Q: Which surface of the target, a competence protein from Bacillales, does the binder cover?

A: It covers part of a helix, the nearby strands and several loops, a surface rich in lysine, arginine and histidine. All structures and binding changes here are a computer model's predictions, not measurements.

Q: The target is: MEKIVTNYTINSNTMALLPAKNIEYDTIVIEQSRRLFVRKTPLELIKLACLAEFCTYEGIRCAVMHHTGWQKKVPIPINKNKSIYAFPTHAPTHFRCAWIFSNHVMEIKRRHSIEKPTIQSVITFKNGEHLDMNESYHILEKQMHRTNMCLLRFPSRLSGPMFHQEMGVGMKELYYGKEFMDDSDLELK

The starting binder, a helical miniprotein, is: MTEEEEAAEIAGQYLIDEYAEADPGLTDRRLARLAVRELKGKYSPEALAAFREFLRDNFGDDADDDQ

A model of the two together, with the target as the first chain:
């Protein structure tokens, strides 16, 4: 049974946002255990998710660009504590742009389909679900790599219970030394 | 995007995967240059220009393209 909704909040179960060419809805949302059809575009949903975290999409994008130098197809770390990170497959304003939530991806492989010859790859999510993609393996793996680099550049400011002990401060200085404490390393803000 | 522009992008992406699989040590810059070289003359100047823009969108940030 298809479910069409006007409102959807991106969450930790969200695996992909697919643009739809349809008069009744704009996005197919793939969650771990269900699919939903939403009357908002993928980019609109991303922007609303950023606002739910008290940030703007443009602000987060600008921060990623500043720290990485990337200008195009910039990955968006919506909520690092909930592992909600997504990358676009095209320019975000492109009508074919999908968003893939990288923490749900198990692997990406080359794939060819006789029925749909534009298919060049397949994403396998950690729950075992498959998603055929028109983008090549190399392009999607590059976006996966960029998203992972983005996460490394923006480490969580909250340490786990182990790091809240007296050793946390000393371990930071010992582990990272002065040569690792500049702005280009895993410096915590 | 025209039908020819789409075909060039599809062919170019296929070539990139082929080159990368054959030689995992190739940089993105080398992959892009090899793909453009193979497509040159097979597609209209407009389709090749669209493919170069696709490459700029996907490789330009991380690779120095001196073309």
């Amino acid at each position: 049974m298809e479910k069409i909704v006007t409102n959807y909040t991106i969450n930790s179960n969200t695996m992909a946002l697919l643009p739809a060419k349809n008069i009744e809805y704009d996005t197919i949302v793939i969650e771990q255990s269900r699919r939903l059809f939403v009357r908002k575009t993928p980019l609109e949903l991303i922007k609303l998710a950023c606002l739910a975290e008290f940030c703007t999409y443009e602000g987060i994008r600008c921060a990623v660009m500043h720290h990485t130098g990337w200008q195009k197809k910039v990955p968006i770390p919506i909520n690092k504590n909930k592992s909600i990170y997504a990358f676009p497959t095209h320019a975000p304003t492109h009508f074919r742009c999908a968003w893939i939530f990288s923490n749900h991806v198990m692997e990406i492989k080359r794939r060819h389909s006789i029925e749909k010859p534009t298919i060049q790859s397949v994403i396998t999510f950690k729950n075992g679900e498959h998603l055929d993609m028109n983008e090549s393996y190399h392009i999607l793996e590059k976006q996966m790599h960029r998203t992972n680099m983005c996460l490394l550049r923006f480490p969580s400011r909250l340490s786990g219970p182990m790091f809240h002990q007296e050793m946390g401060v000393g371990m930071k200085e010992l582990y990272y030394g002065k040569e690792f404490m500049d702005d280009s390393d895993l410096e915590l803000k | 995007m025209t039908e020819e522009e789409e075909a060039a992008e599809i062919a170019g992406q296929y070539l990139i995967d082929e080159y990368a699989e054959a030689d995992p040590g190739l940089t993105d810059r080398r992959l892009a240059r090899l793909a453009v070289r193979e497509l040159k003359g097979k597609y209209s100047p407009e389709a090749l220009a669209a493919f170069r823009e696709f490459l700029r969108d996907n490789f330009g940030d991380d690779a120095d393209d001196d073309q």

The first step is Q13L+D17S, in the binder's first helix. Gln13 hydrogen-bonds to target Ser136. Asp17 forms a salt bridge with target Arg110 and hydrogen-bonds to the backbone of Tyr137 and His138. What happens?

A: The pair comes out far behind in the prediction, with no reliable placement on the target. Leucine's side chain cannot hydrogen-bond and serine lacks aspartate's charge, so either could be responsible.

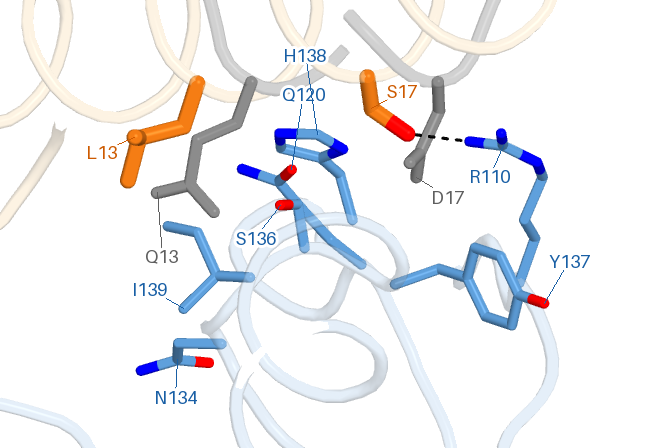
Q13L+D17S near target Arg110, Ser136, Tyr137 and His138, with old side chains gray, new ones orange and target residues blue. Each close-up shows one of several predicted models, with close polar atoms joined by dashes; only those that persist from model to model count as bonds in the text.

Q: What about I16N+E21W? In the same helix, Ile16 rests against target His138 and Glu21 pairs with target Arg110.

A: This is predicted to be very damaging, and the binding position becomes uncertain. A nonpolar contact and a charge pair are given up together, so their costs cannot be separated.

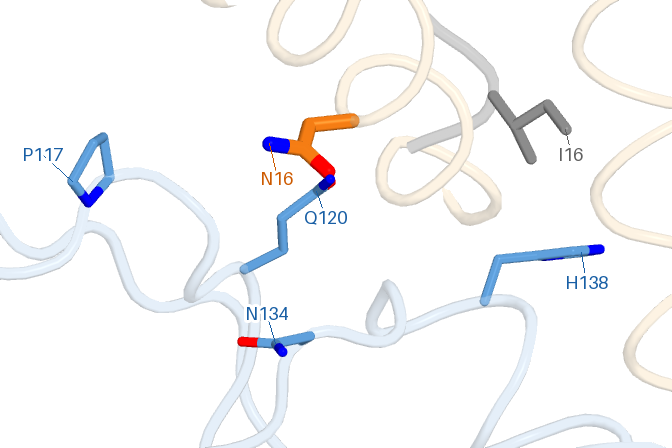
I16N, overlaid on the earlier pose, near target His138.

Q: D17L+D57E changes Asp17, which holds target Arg110, and Asp57 in the third helix, which forms a salt bridge with target Lys72. How does it fare?

A: It is far inferior by the score and yields no dependable complex. Leucine is the likelier culprit, since it removes the acid group that glutamate keeps.

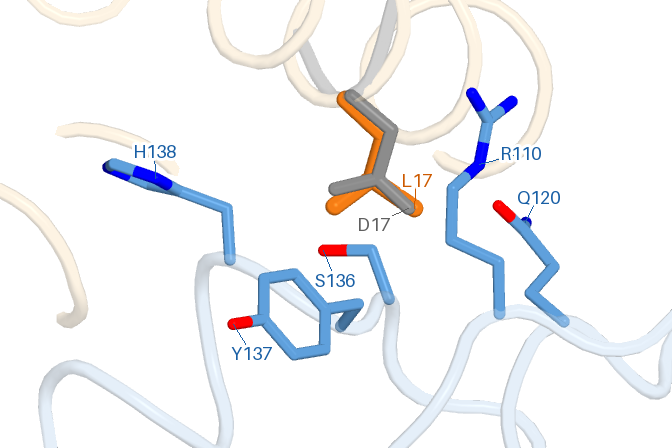
D17L, overlaid on the earlier pose, facing target Arg110, Tyr137 and His138.

Q: And I10Q? Ile10, in the first helix, touches target Thr118, and its backbone hydrogen-bonds to target Gln120.

A: It comes out ahead in the prediction and becomes the working design. Gln10 makes the same contacts, so they don't explain the gain. A polar side chain may simply suit these polar neighbors.

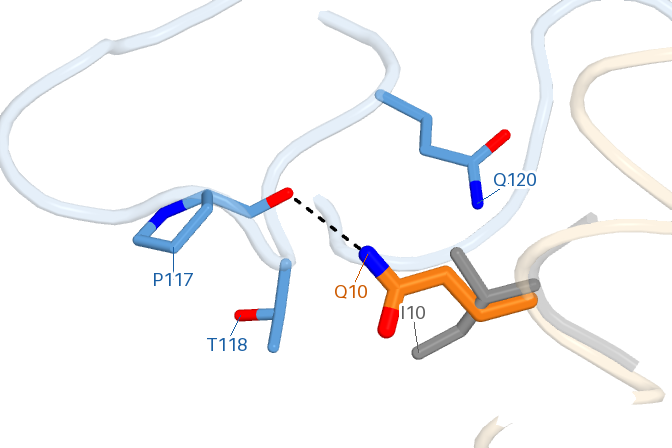
I10Q beside target Thr118 and Gln120.

Q: Q10L+D17E+D57T alters the residues facing target Thr118, Arg110 and Lys72, respectively. What is the result?

A: The set is predicted to be very harmful, leaving no trustworthy pose. Glutamate keeps Asp17's charge, but its extra length may misalign the hydrogen bonds to the target backbone. The other edits could also contribute.

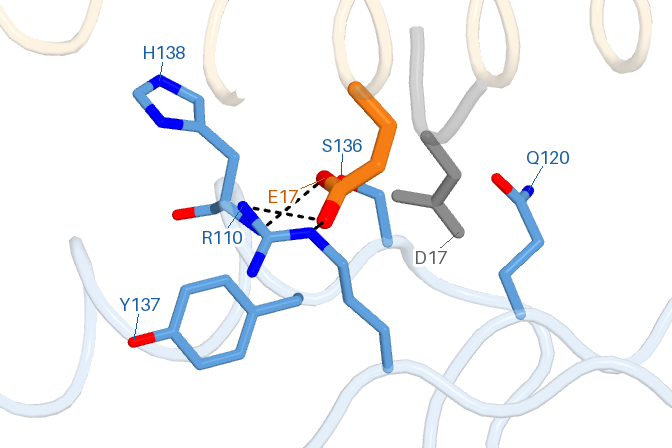
D17E near target Arg110, Tyr137 and His138.

Q: Next is Y14N+D17L+E21Q. Tyr14 lies against target His112, with a backbone hydrogen bond to Gln120, while Asp17 and Glu21 both pair with target Arg110.

A: It comes out far behind in the prediction, again without a credible placement. An aromatic ring and both charges disappear at once. Every variant lacking Asp17 has fared this way, though each carries other edits.

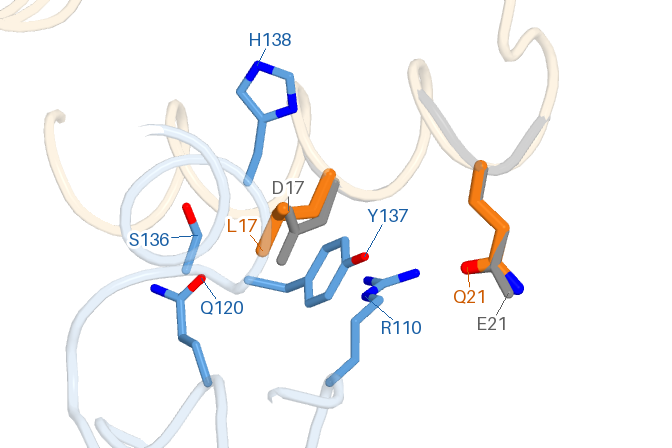
D17L and E21Q, overlaid on the earlier pose, near target Arg110 and His138.

Q: What about Q10F+E21V, where Gln10 touches target Thr118 and Glu21 pairs with target Arg110?

A: That is inferior by the score. Phe10 lies against Thr118 and Gln120, but the backbone hydrogen bond is gone, and Val21 only grazes Arg110. Either loss might account for it.

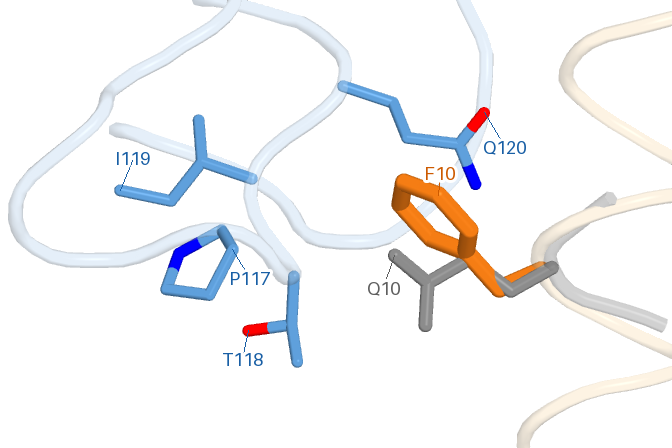
Q10F beside target Thr118 and Gln120.

Q: In Q13D+D57E, the old Gln13 hydrogen-bonds to target Ser136 and Asp57 pairs with target Lys72. How does it do?

A: The pair is predicted to be advantageous, and both edits enter the working design. Asp13 keeps the bonds to Ser136, and its charge may suit this basic surface. Glu57 trades the salt bridge for packing against target Lys72, Lys73 and Ala91. Elsewhere, binder Ala20 meets target His138, while Asp17 loses target Tyr137 and Glu18 loses its bridge to Arg110. Neither edit can be credited alone, but the result adds suspicion to D17L in the earlier D17L+D57E.

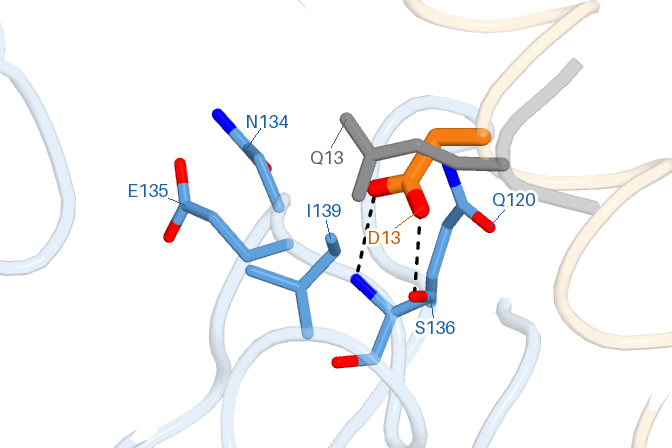
Q13D near target Asn134, Glu135 and Ser136.

Q: And D61E? Asp61, in the loop after the third helix, touches target Trp70, hydrogen-bonds to the backbone of Gln71 and Lys72, and pairs with Arg146.

A: This small edit is predicted to be very damaging. Glu61 makes no lasting contact, and binder Asp62 loses its salt bridge to target Lys142. The charge is unchanged, so the longer side chain probably no longer fits against the target loop.

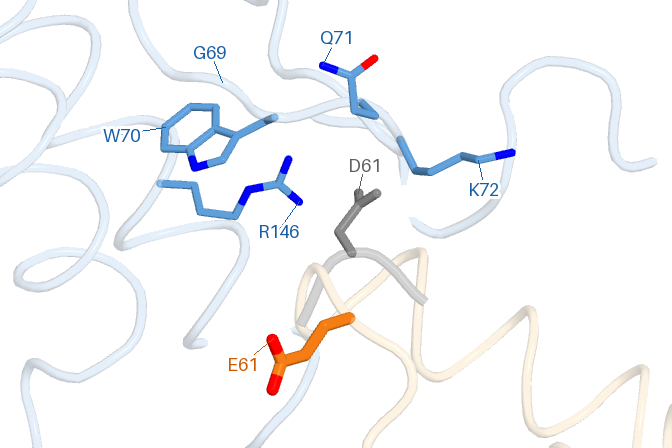
D61E near target Trp70, Gln71, Lys72 and Arg146.

Q: F54Y+D61E combines that loop edit with one at Phe54, which sits in the third helix against target Ile139. What follows?

A: By the score it is far inferior, and its position on the target is unresolved. D61E could suffice to explain the drop, so tyrosine's added hydroxyl cannot be judged.

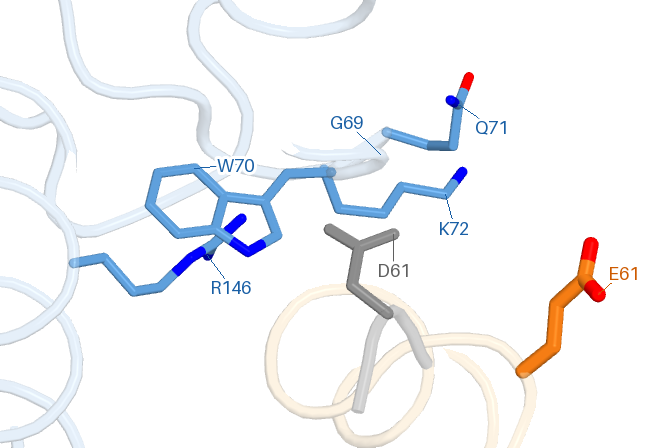
D61E, overlaid on the earlier pose, near target Gln71, Lys72 and Arg146.

Q: What about E21Q+F59D? Glu21 pairs with target Arg110, and Phe59, in the third helix, nestles against target His138, Ile139 and Lys142.

A: The prediction puts it far behind. Gln21 still touches Arg110, without the salt bridge. Asp59 pairs with Lys142 but loses the ring's packing, and a charge pair is probably a poor substitute for covering that patch.

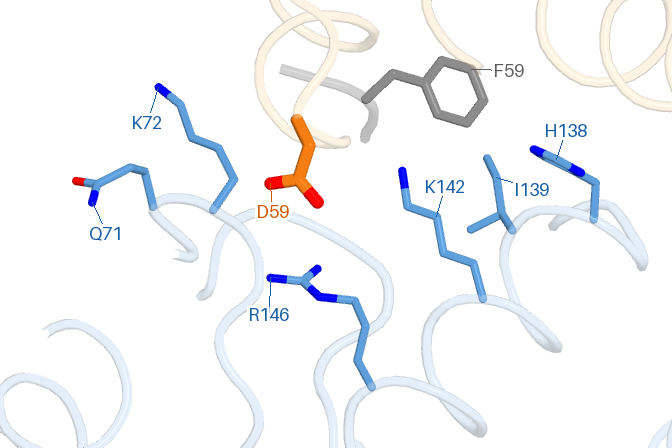
F59D near target His138, Ile139 and Lys142.

Q: E6F+E18Q+E21Q replaces glutamates along the first helix. Glu6 pairs with target Arg96, Glu18 now has no stable partner, and Glu21 pairs with target Arg110. How does it fare?

A: It is superior by the score and becomes the working design. Phe6 lies against Arg96 and target Thr118, Gln18 stays free, and Gln21 rests on Arg110. Binder Asn58 gains a backbone hydrogen bond to target Lys142, while Asp61 loses some contacts. The new ring may drive the gain, though it isn't tested alone. Since E21Q is accommodated here, F59D looks like the previous step's problem.

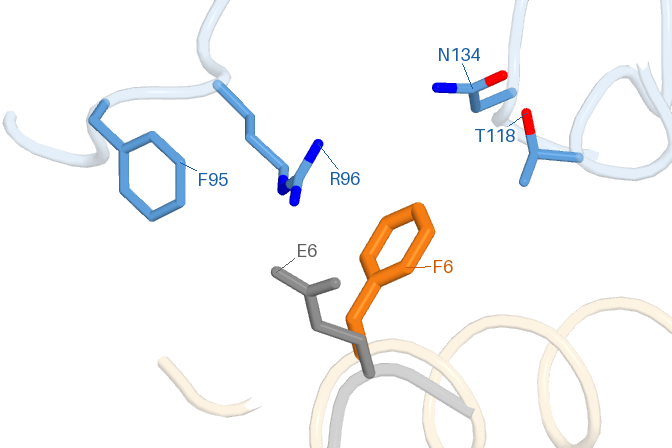
E6F near target Arg96 and Thr118.

Q: And E4D+L55A? Neither Glu4, in the first helix, nor Leu55, in the third, consistently touches the target.

A: The pair is predicted to be harmless but no better, so it isn't kept. The new residues also make no lasting contact, which probably explains the indifference.

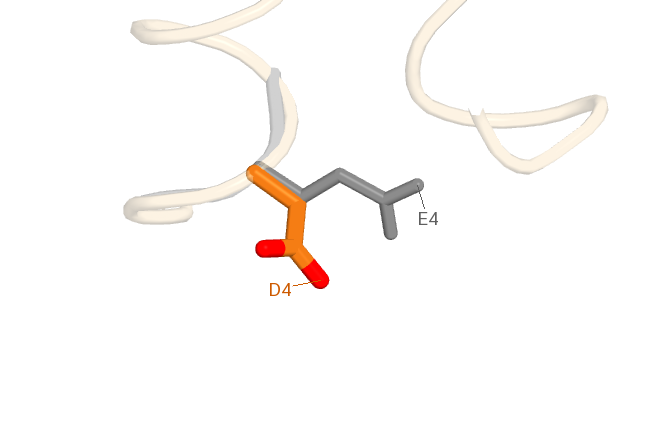
E4D, with no target residue close enough to draw.

Q: What about L55A alone, at that same noncontacting position?

A: It is predicted to be tolerated, finishing about level, and the working design stands. Ala55 also stays off the target, so leucine's bulk seems unnecessary for the modelled interface.

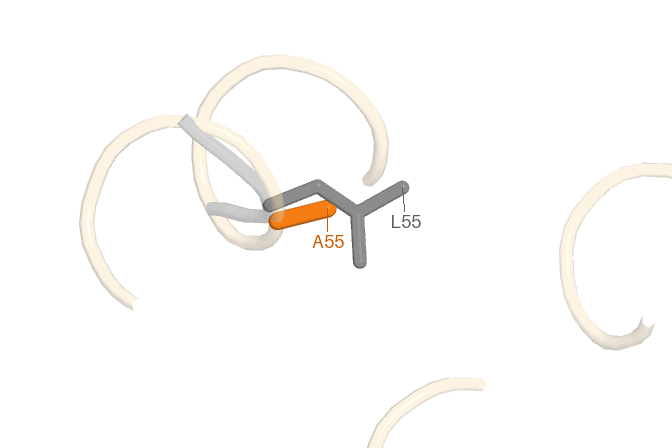
L55A, with no target residue near enough to show.

Q: Next is Q21L+E57Y+N58S. Gln21 touches target Arg110, and Glu57 touches target Lys72 and Ala91. Asn58, in the third helix, hydrogen-bonds to target Lys73 and Lys142 and lies against Ile139.

A: This is predicted to be very harmful. Leu21 keeps Arg110, and Tyr57 touches Lys72, Lys73 and Ala91. Ser58 retains the bond to Lys73 but loses the packing and the bond to Lys142. Serine may be too short, although removing Glu57's charge beside the lysines could matter too.

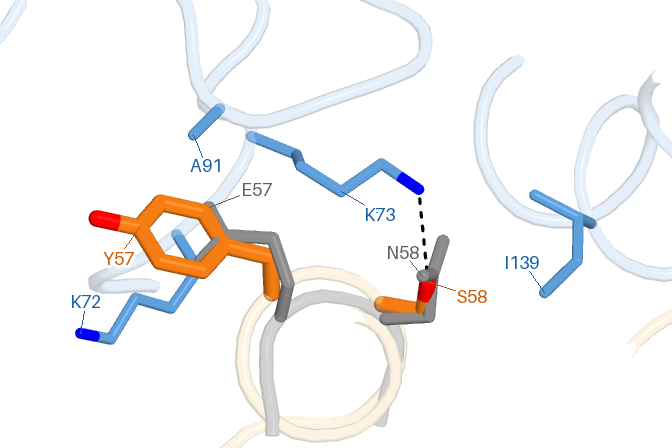
E57Y and N58S near target Lys72, Lys73, Ala91 and Ile139.

Q: Which design is best overall?

A: The one carrying E6F+I10Q+Q13D+E18Q+E21Q+D57E, which comes out far ahead of the start, with a confidently predicted interface.

Its sequence is: MTEEEFAAEQAGDYLIDQYAQADPGLTDRRLARLAVRELKGKYSPEALAAFREFLRENFGDDADDDQ

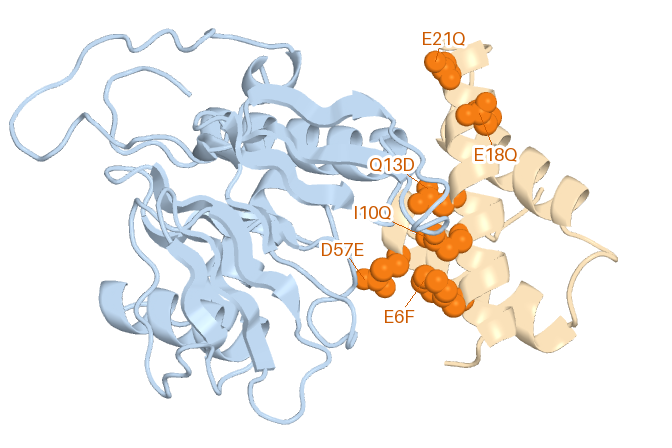
The final complex, with the target pale blue, the binder pale orange and changed side chains as orange spheres.

Q: What does this target want from a binder?

A: The predictions favor short acids reaching its polar sites: binder Asp17 at target Arg110 and the His138 backbone, and Asp13 at Ser136. They also favor keeping Asp61, although its contacts vary and are not steady in the final model.

Nonpolar packing appears useful too, with binder Ile16 on target His138, Phe54 and Phe59 around Ile139, and Phe6 on Arg96 and Thr118. Polar side chains suit the positions held by binder Gln10, Glu57 and Asn58, while position 21 need not be charged.

The predictions argue against lengthening Asp61 and, less directly because those edits come in groups, against replacing Asp17, trading Phe59's ring for a charge or shortening Asn58.